# Minibinder mutations against a DUF4160 domain-containing protein

The target is a DUF4160 domain-containing protein.

Target sequence: MPKIFEYLGIVIFFYSNEHEPIHVHAKKGEFQSKAEFGIRNGEITEIKIKNISGASPLKGKELKNFEIFLEKYAEKIVEKWVNYFVYHKDVEFEKITKKLK

Starting binder: EDPAERFFRFLLSFEDGSEDTFKSFIALLRKQAEKSGNQEIIDAAKELQSFVDSGKVNDEEKLIELFRKFVEAVQKDQS

The two are predicted to dock like this:
């Protein structure tokens, strides 16, 4: 599945599952979590971080970094998701080297 | 595979199946279409949103037709 971002060593990628809401997976080392996006009135209003069965979730600093990334990049993530799954466009991988505040 | 049919099957798979979730996603697509500045994409998104908001979403053939028109307009604009 395509990698779409990397932030502070956390790799964010799409997983090919046609029967789930808009979501991404995030991996650093052996740790992996997913984030699901809720849409209300055309806006991204909720981001839920969930565990993946059989994987150890992101924790501590890595979880906090992932949360900050999701908050800042939610719209770009959903845009890439629509491009990939709806428009059948290849999506660009972007490495974010600047620490987000 | 036809992107409109594939996406329509994806919409049918939403777990909560709520009309509000579907309308919210279509509203998101409309907002992205307006950012494009392409009037053909904008008009197609408006038509799709108007149809969904009218409550006629059980007319699956028309819904797929309108969604296909929208996706084709987006793909045509790509370079």
């Amino acid at each position: 599945m395509p990698k779409i971002f990397e932030y502070l060593g956390i790799v964010i990628f799409f997983y090919s599952n046609e029967h789930e809401p808009i979501h991404v997976h995030a991996k650093k080392g052996e740790f992996q979590s997913k984030a699901e996006f809720g849409i209300r009135n055309g806006e991204i209003t909720e981001i839920k971080i969930k565990n993946i069965s059989g994987a150890s979730p992101l924790k501590g600093k890595e979880l906090k970094n992932f949360e900050i990334f999701l908050e800042k990049y939610a719209e770009k993530i959903v845009e890439k998701w629509v491009n990939y799954f709806v428009y059948h466009k290849d999506v660009e991988f972007e490495k974010i080297t600047k620490k987000l505040k | 595979e036809d992107p409109a049919e594939r996406f329509f099957r994806f919409l049918l798979s939403f777990e909560d199946g709520s009309e509000d979730t579907f309308k919210s996603f279509i509203a998101l697509l409309r907002k992205q279409a307006e950012k494009s500045g392409n009037q053909e994409i904008i008009d197609a998104a408006k038509e799709l949103q108007s149809f969904v908001d009218s409550g006629k979403v059980n007319d699956e053939e028309k819904l797929i037709e309108l969604f296909r028109k929208f996706v084709e307009a987006v793909q045509k604009d790509q370079s």

All structures here are computed, and each outcome is a prediction about the interface rather than a measurement.

## Helix 1 and the near end of helix 2

Mutating alanine 4 to aspartate, in the binder's helix 1, scores above the starting design and gives us a new incumbent. Neither residue holds a steady contact with the target, so the contacts don't explain the gain.

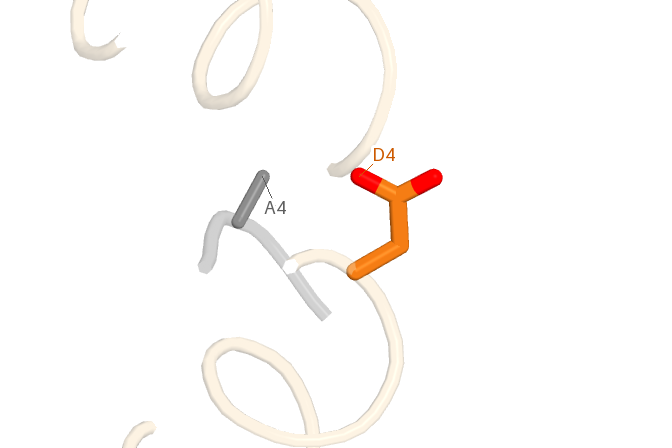
Alanine 4 to aspartate, with the old side chain gray, the new one orange and no target residue near enough to appear in blue. These views use one predicted model apiece and draw its polar contacts as dashes; the description keeps to bonds found in a majority of the models.

Serine 24 to proline, lysine 31 to alanine and phenylalanine 67 to tyrosine together score far below the incumbent, with no reliable pose. In helix 2, Ser24 lies against target Ile39 and Arg40 and hydrogen-bonds to the Asn41 backbone, while Lys31 pairs with target Glu43. In helix 4, Phe67 covers target Val86. Proline and alanine cannot make those polar bonds, and tyrosine adds a hydroxyl to a greasy contact, so any could be responsible.

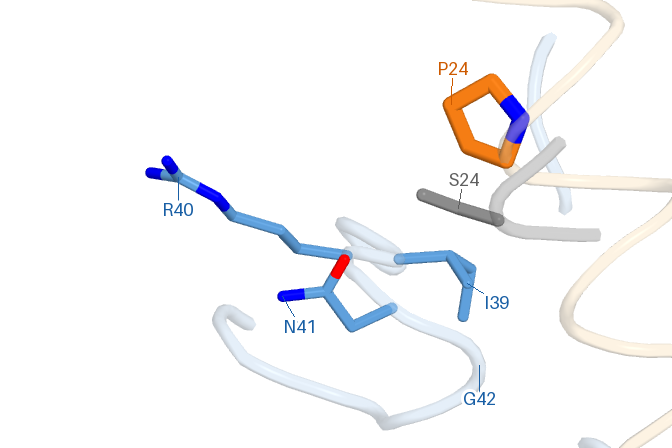
Serine 24 to proline beside target Ile39, Arg40, Asn41 and Gly42.

Phenylalanine 14 to serine, in the loop after helix 1, scores level with the incumbent and is not kept. Neither side chain engages the target steadily, and helix 1 merely trades some contacts for others.

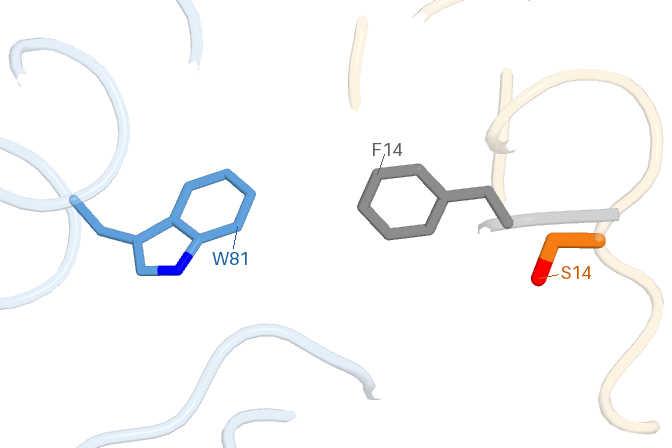
Phenylalanine 14 to serine near target Trp81.

Combining phenylalanine 10 to asparagine, leucine 29 to glutamate and glutamine 75 to serine is expected to hurt badly. No dependable pose remains. In the incumbent, Phe10 rests on target Trp81 and Val86, Leu29 on target Val82, and Gln75 bonds to the target's Tyr87 backbone. A charge against valine and a shortened hydrogen-bond donor are both plausible costs.

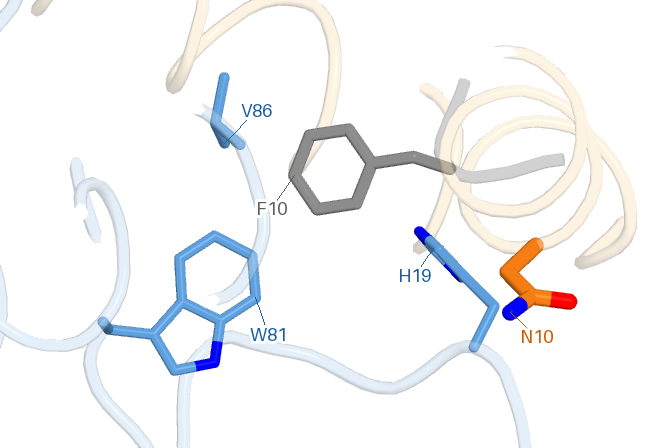
Phenylalanine 10 to asparagine with target His19, Trp81 and Val86.

Serine 24 to threonine, on its own, scores far below the incumbent, and the binder no longer settles into a clear pose. Threonine keeps the hydroxyl but adds a methyl next to the backbone. I infer that this branch fits poorly against target residues 39 to 41, or disturbs the binder's helix.

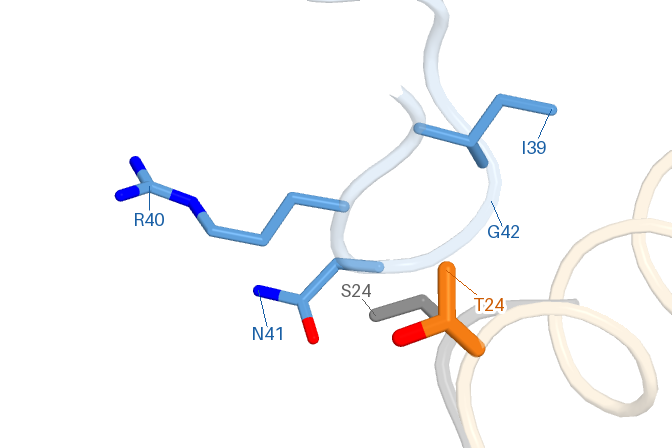
Serine 24 to threonine against target Ile39, Arg40, Asn41 and Gly42.

## Helix 4 and the central hydrophobic patch

Phenylalanine 70 to leucine, in helix 4, is expected to help and is carried forward. Both residues sit against target Tyr87, so an aromatic partner appears unnecessary. The smaller leucine may let the binder seat differently: its Asp4 now hydrogen-bonds to target His88, and its Phe7 gains target Phe85 and Val86, although its Arg6 leaves His88.

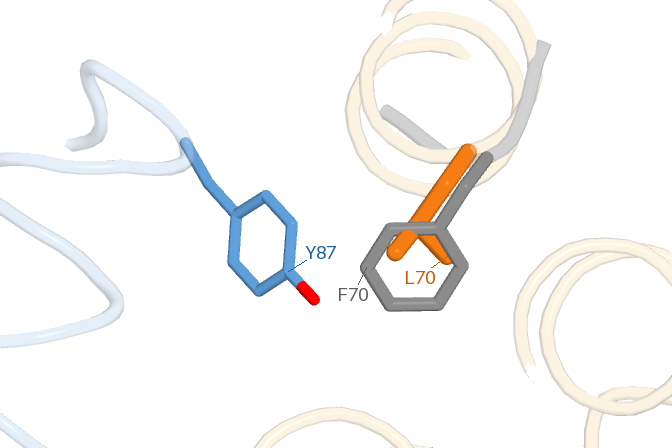
Phenylalanine 70 to leucine beside target Tyr87.

A variant with phenylalanine 25 to asparagine, leucine 28 to phenylalanine and phenylalanine 67 to leucine scores far below the incumbent. Asn25 gives up the ring's contacts with target Ile22, Trp81 and Val86, and Leu67 falls short of Val86. Phe28 keeps target Ile39, Gly42 and Val78 and adds Val82, but this probably cannot repay the lost hydrophobic cover.

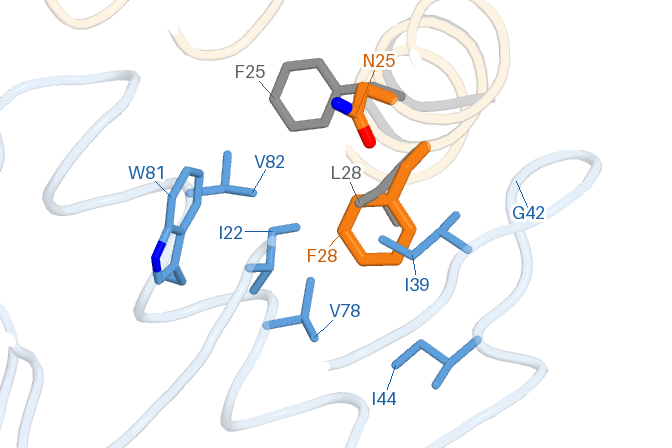
Leucine 28 to phenylalanine and phenylalanine 25 to asparagine among target Ile22, Ile39, Val78, Trp81 and Val82.

## The acidic edges and their neighbors

Phenylalanine 10 to arginine, glutamine 32 to leucine and valine 74 to alanine jointly score above the incumbent and replace it. Arg10 only brushes target Asn17, Glu18 and His19, where the ring made firmer contact, but its charge suits that acidic loop. Leu32, in helix 2, keeps target Val82 and adds Glu79. Ala74 stays on target Tyr87, and the backbones of binder Ala74 and Asp77 now bond to target Lys89, perhaps because helix 4 can approach more closely. Credit can't be divided among the mutations.

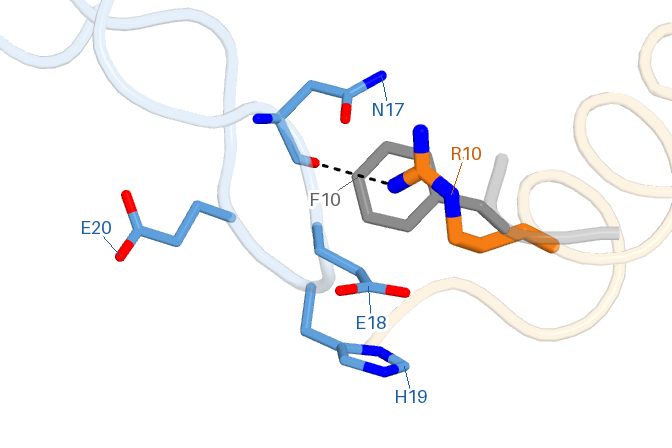
Phenylalanine 10 to arginine by target Asn17, Glu18, His19 and Glu20.

The combination of phenylalanine 8 to isoleucine, phenylalanine 14 to serine and lysine 31 to histidine is expected to help, and all three are kept. Position 8, in helix 1, makes no lasting target contact, and position 14 grazes target Glu20 either way. His31 swaps salt bridges to target Glu43 and Glu75 for a hydrogen bond to Glu75. That is not an obvious improvement, so the gain remains unexplained.

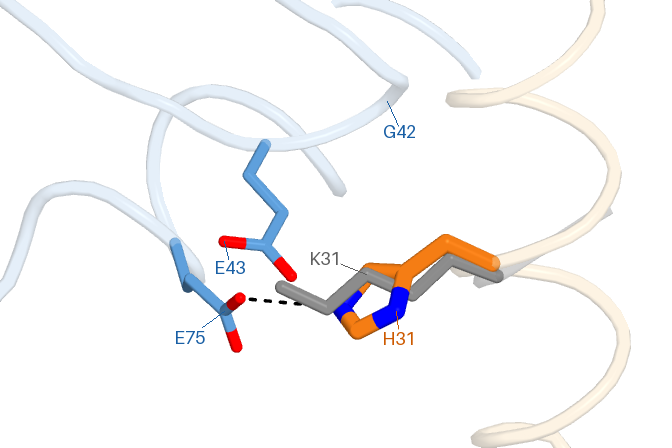
Lysine 31 to histidine near target Gly42, Glu43 and Glu75.

Phenylalanine 25 to tryptophan, leucine 29 to tryptophan and histidine 31 to valine, all in helix 2, score far below the incumbent. Trp25 adds target Ile22 to its Trp81 contact, and Trp29 adds target Val86 to Val82. Val31 touches target Gly42 but cannot bond to Glu75. Despite the extra contacts, two bulky rings may crowd the patch, and the lost bond may contribute.

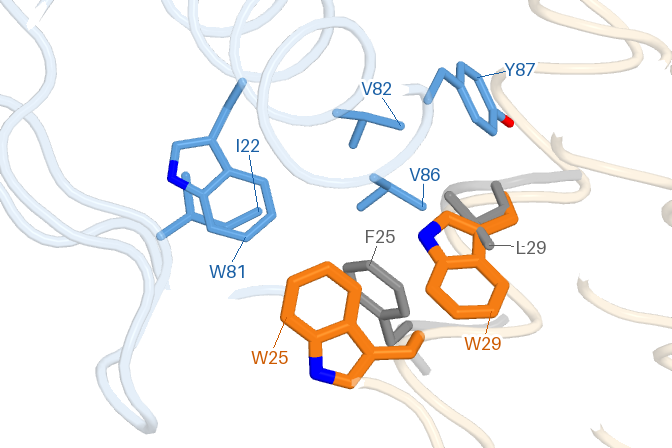
Phenylalanine 25 and leucine 29, each to tryptophan, facing target Ile22, Trp81, Val82 and Val86.

## The target's Tyr87 backbone and residues 39 to 42

Shortening glutamine 75 to asparagine, in helix 4, is expected to hurt. The amide still bonds to the target's Tyr87 backbone and now touches Lys89, but binder Asp77 loses its backbone bond to that lysine. Perhaps the shorter reach pulls the end of the helix out of place.

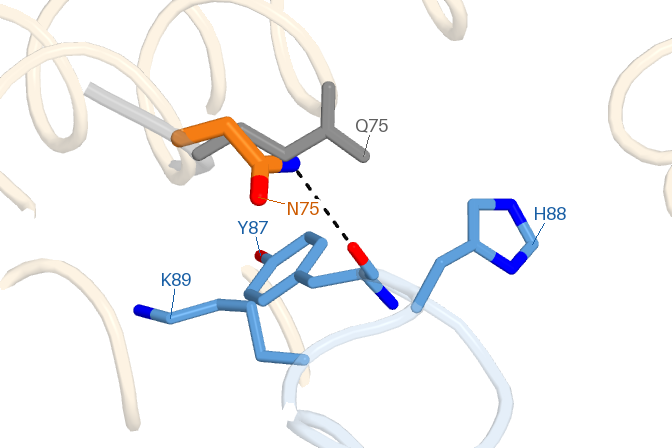
Glutamine 75 to asparagine beside target Tyr87, His88 and Lys89.

Serine 24 to aspartate, glutamate 47 to alanine and glutamate 72 to arginine leave the score about unchanged, so the incumbent stays. Asp24 preserves the contact with target Arg40 and the bond to the Asn41 backbone, and also touches Ile39. Positions 47 and 72, in helices 3 and 4, have no steady target partner before or after.

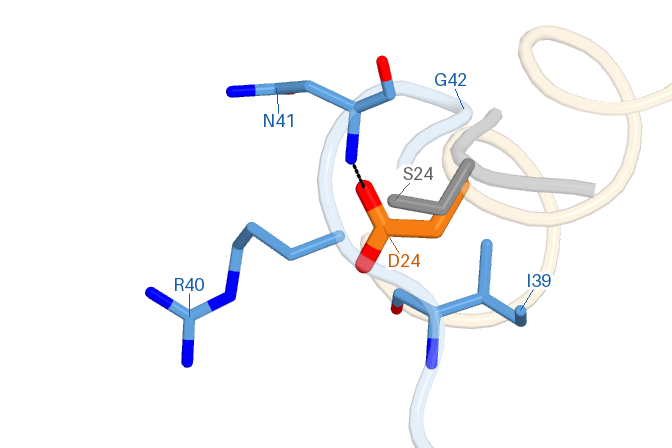
Serine 24 to aspartate with target Ile39, Arg40, Asn41 and Gly42.

Together, phenylalanine 25 to methionine, alanine 27 to glutamate and leucine 28 to aspartate score far below the incumbent. Met25 loses target Trp81, and Glu27, like the alanine, hardly reaches target Asn41. Asp28 trades leucine's packing on target Ile39, Gly42 and Val78 for bonds to the Asn41 and Gly42 backbone, while binder Ser24 loses its hold. A charge in this hydrophobic spot is my main suspect, though it isn't tested alone.

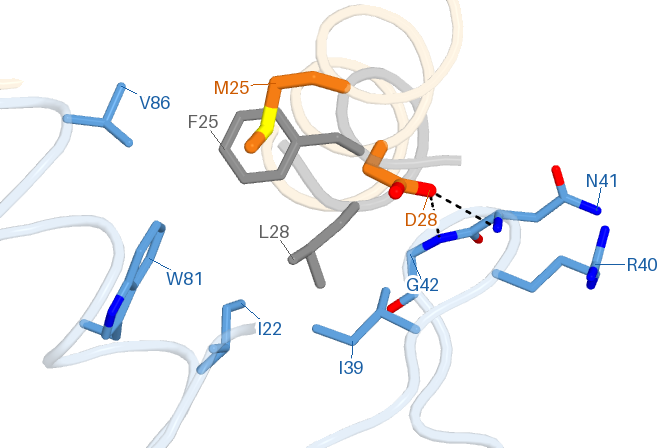
Leucine 28 to aspartate and phenylalanine 25 to methionine near target Ile39, Asn41, Gly42 and Trp81.

Serine 24 to aspartate by itself scores on a par with the incumbent and is not adopted. It retains serine's contacts, adding target Ile39 and a backbone-to-backbone bond with Gly42. Aspartate is larger than serine but, unlike threonine, unbranched at the beta carbon, which suggests that shape matters more here than size.

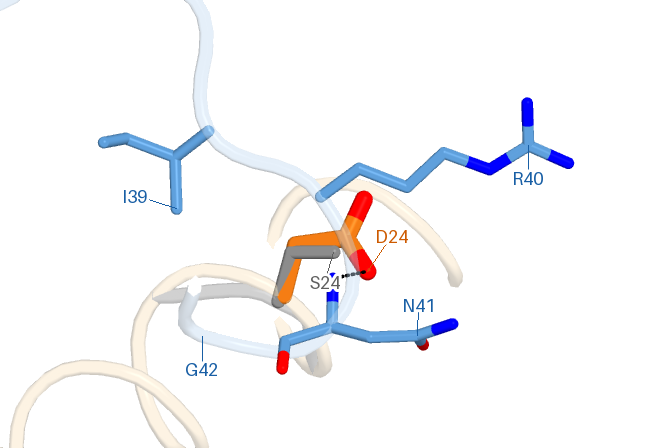
Serine 24 to aspartate alone, against target Ile39, Arg40, Asn41 and Gly42.

With alanine 27 to isoleucine, leucine 28 to arginine and glutamine 75 to leucine, the variant is expected to hurt greatly and has no trustworthy pose. Ile27 adds bulk where alanine skims target Asn41 and Gly42, Arg28 brings a charge toward target Ile39 and Val78, and Leu75 cannot bond to the target's Tyr87 backbone. Each is a plausible cause.

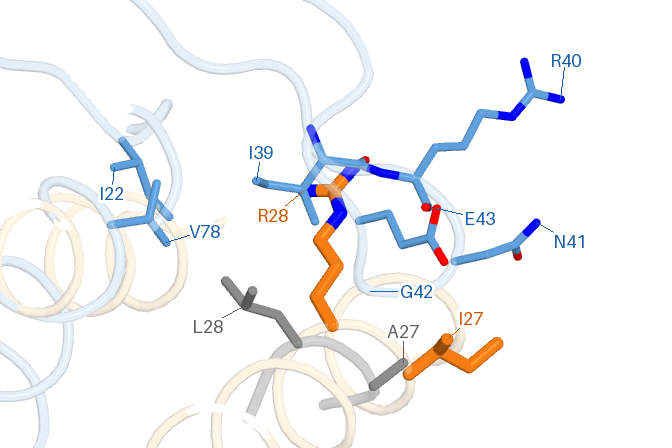
Leucine 28 to arginine and alanine 27 to isoleucine, laid onto the incumbent's pose near target Ile39, Asn41, Gly42 and Val78.

## The loop after helix 1 and the face of helix 2

Serine 14 to alanine, histidine 31 to lysine and glutamate 61 to alanine score about even with the incumbent, which stands. Ala14 drops a faint contact with target Glu20, and position 61, in helix 4, has no steady contact either way. Lys31 exchanges the bond to target Glu75 for a salt bridge with Glu43, so either acid seems an adequate partner.

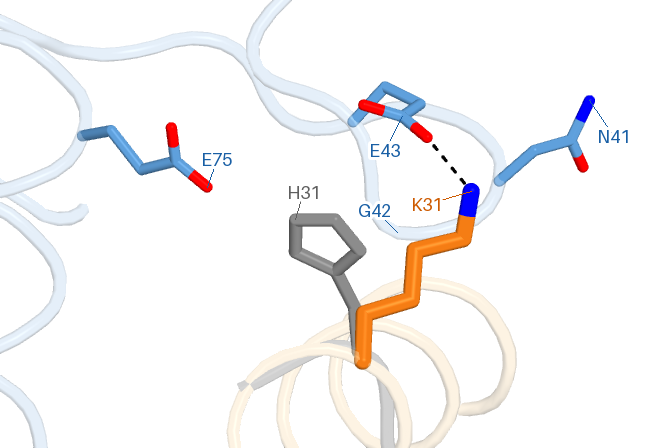
Histidine 31 to lysine near target Asn41, Gly42, Glu43 and Glu75.

Glutamate 15 to proline is expected to make little difference and is left out. Neither residue engages the target, and this binder loop apparently tolerates a rigid side chain.

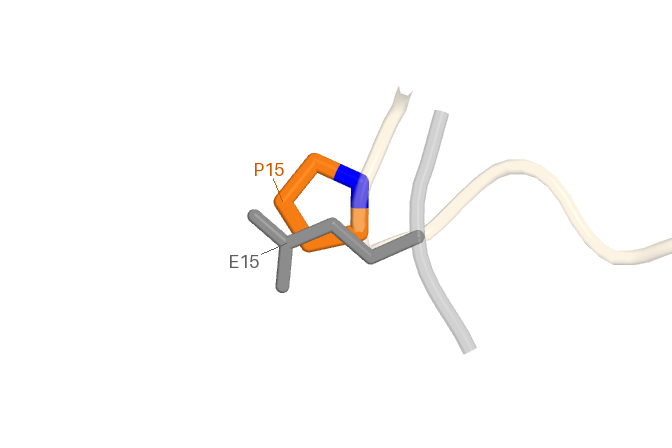
Glutamate 15 to proline, with no target residue close enough to draw.

Phenylalanine 25 to methionine alone ties with the incumbent and is not kept. Methionine takes over the ring's contact with target Trp81, so a flexible hydrophobe seems sufficient. The earlier loss with Met25 therefore probably depended on the accompanying mutations at 27 and 28.

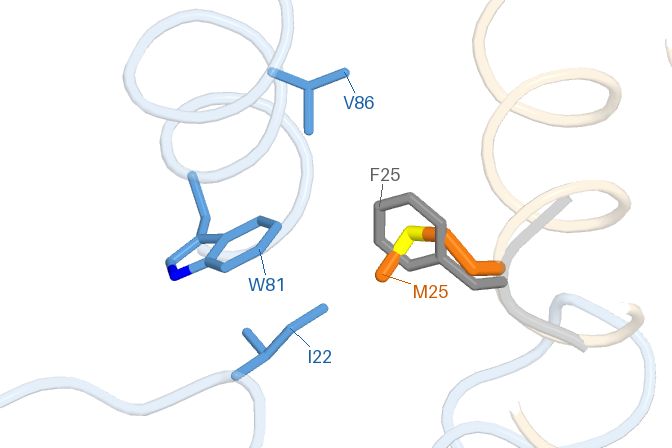
Phenylalanine 25 to methionine with target Ile22, Trp81 and Val86.

## What this target wants

The best design carries Asp4, Ile8, Arg10, Ser14, His31, Leu32, Leu70 and Ala74. It scores far above the start and has a confidently predicted interface.

Final binder: EDPDERFIRRLLSSEDGSEDTFKSFIALLRHLAEKSGNQEIIDAAKELQSFVDSGKVNDEEKLIELFRKLVEAAQKDQS

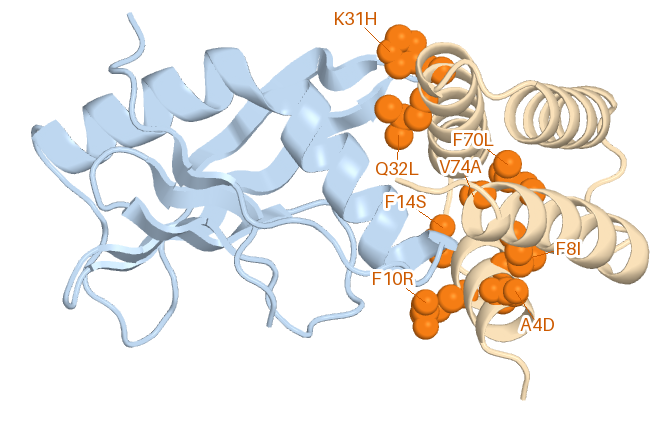
The final complex, with the target pale blue, the binder pale orange and the mutated side chains as orange spheres.

The predictions favor a hydrophobic center of moderate bulk. The binder's Phe25 (or methionine) covers target Trp81, Leu28 covers Ile39 and Val78, Leu29 and Leu32 cover Val82, and Phe7 and Phe67 cover Val86. Binder Leu70, Val71 and Ala74 lie against target Tyr87.

Around that center, they favor polar residues of the right shape and reach: serine or aspartate at binder position 24 for the target's Asn41 backbone, glutamine at 75 for its Tyr87 backbone, and histidine or lysine at 31 for its nearby glutamates. In the final model, binder Arg10 and Lys35 form salt bridges with target Glu18 and Glu75, and binder Asp4 bonds to target His88.

The clearest things to avoid are threonine at binder position 24 and asparagine at 75, each tested alone. Proline at 24, asparagine at 25, charges at 28 or 29, and paired tryptophans at 25 and 29 also look unfavorable, though that evidence comes only from combined mutations.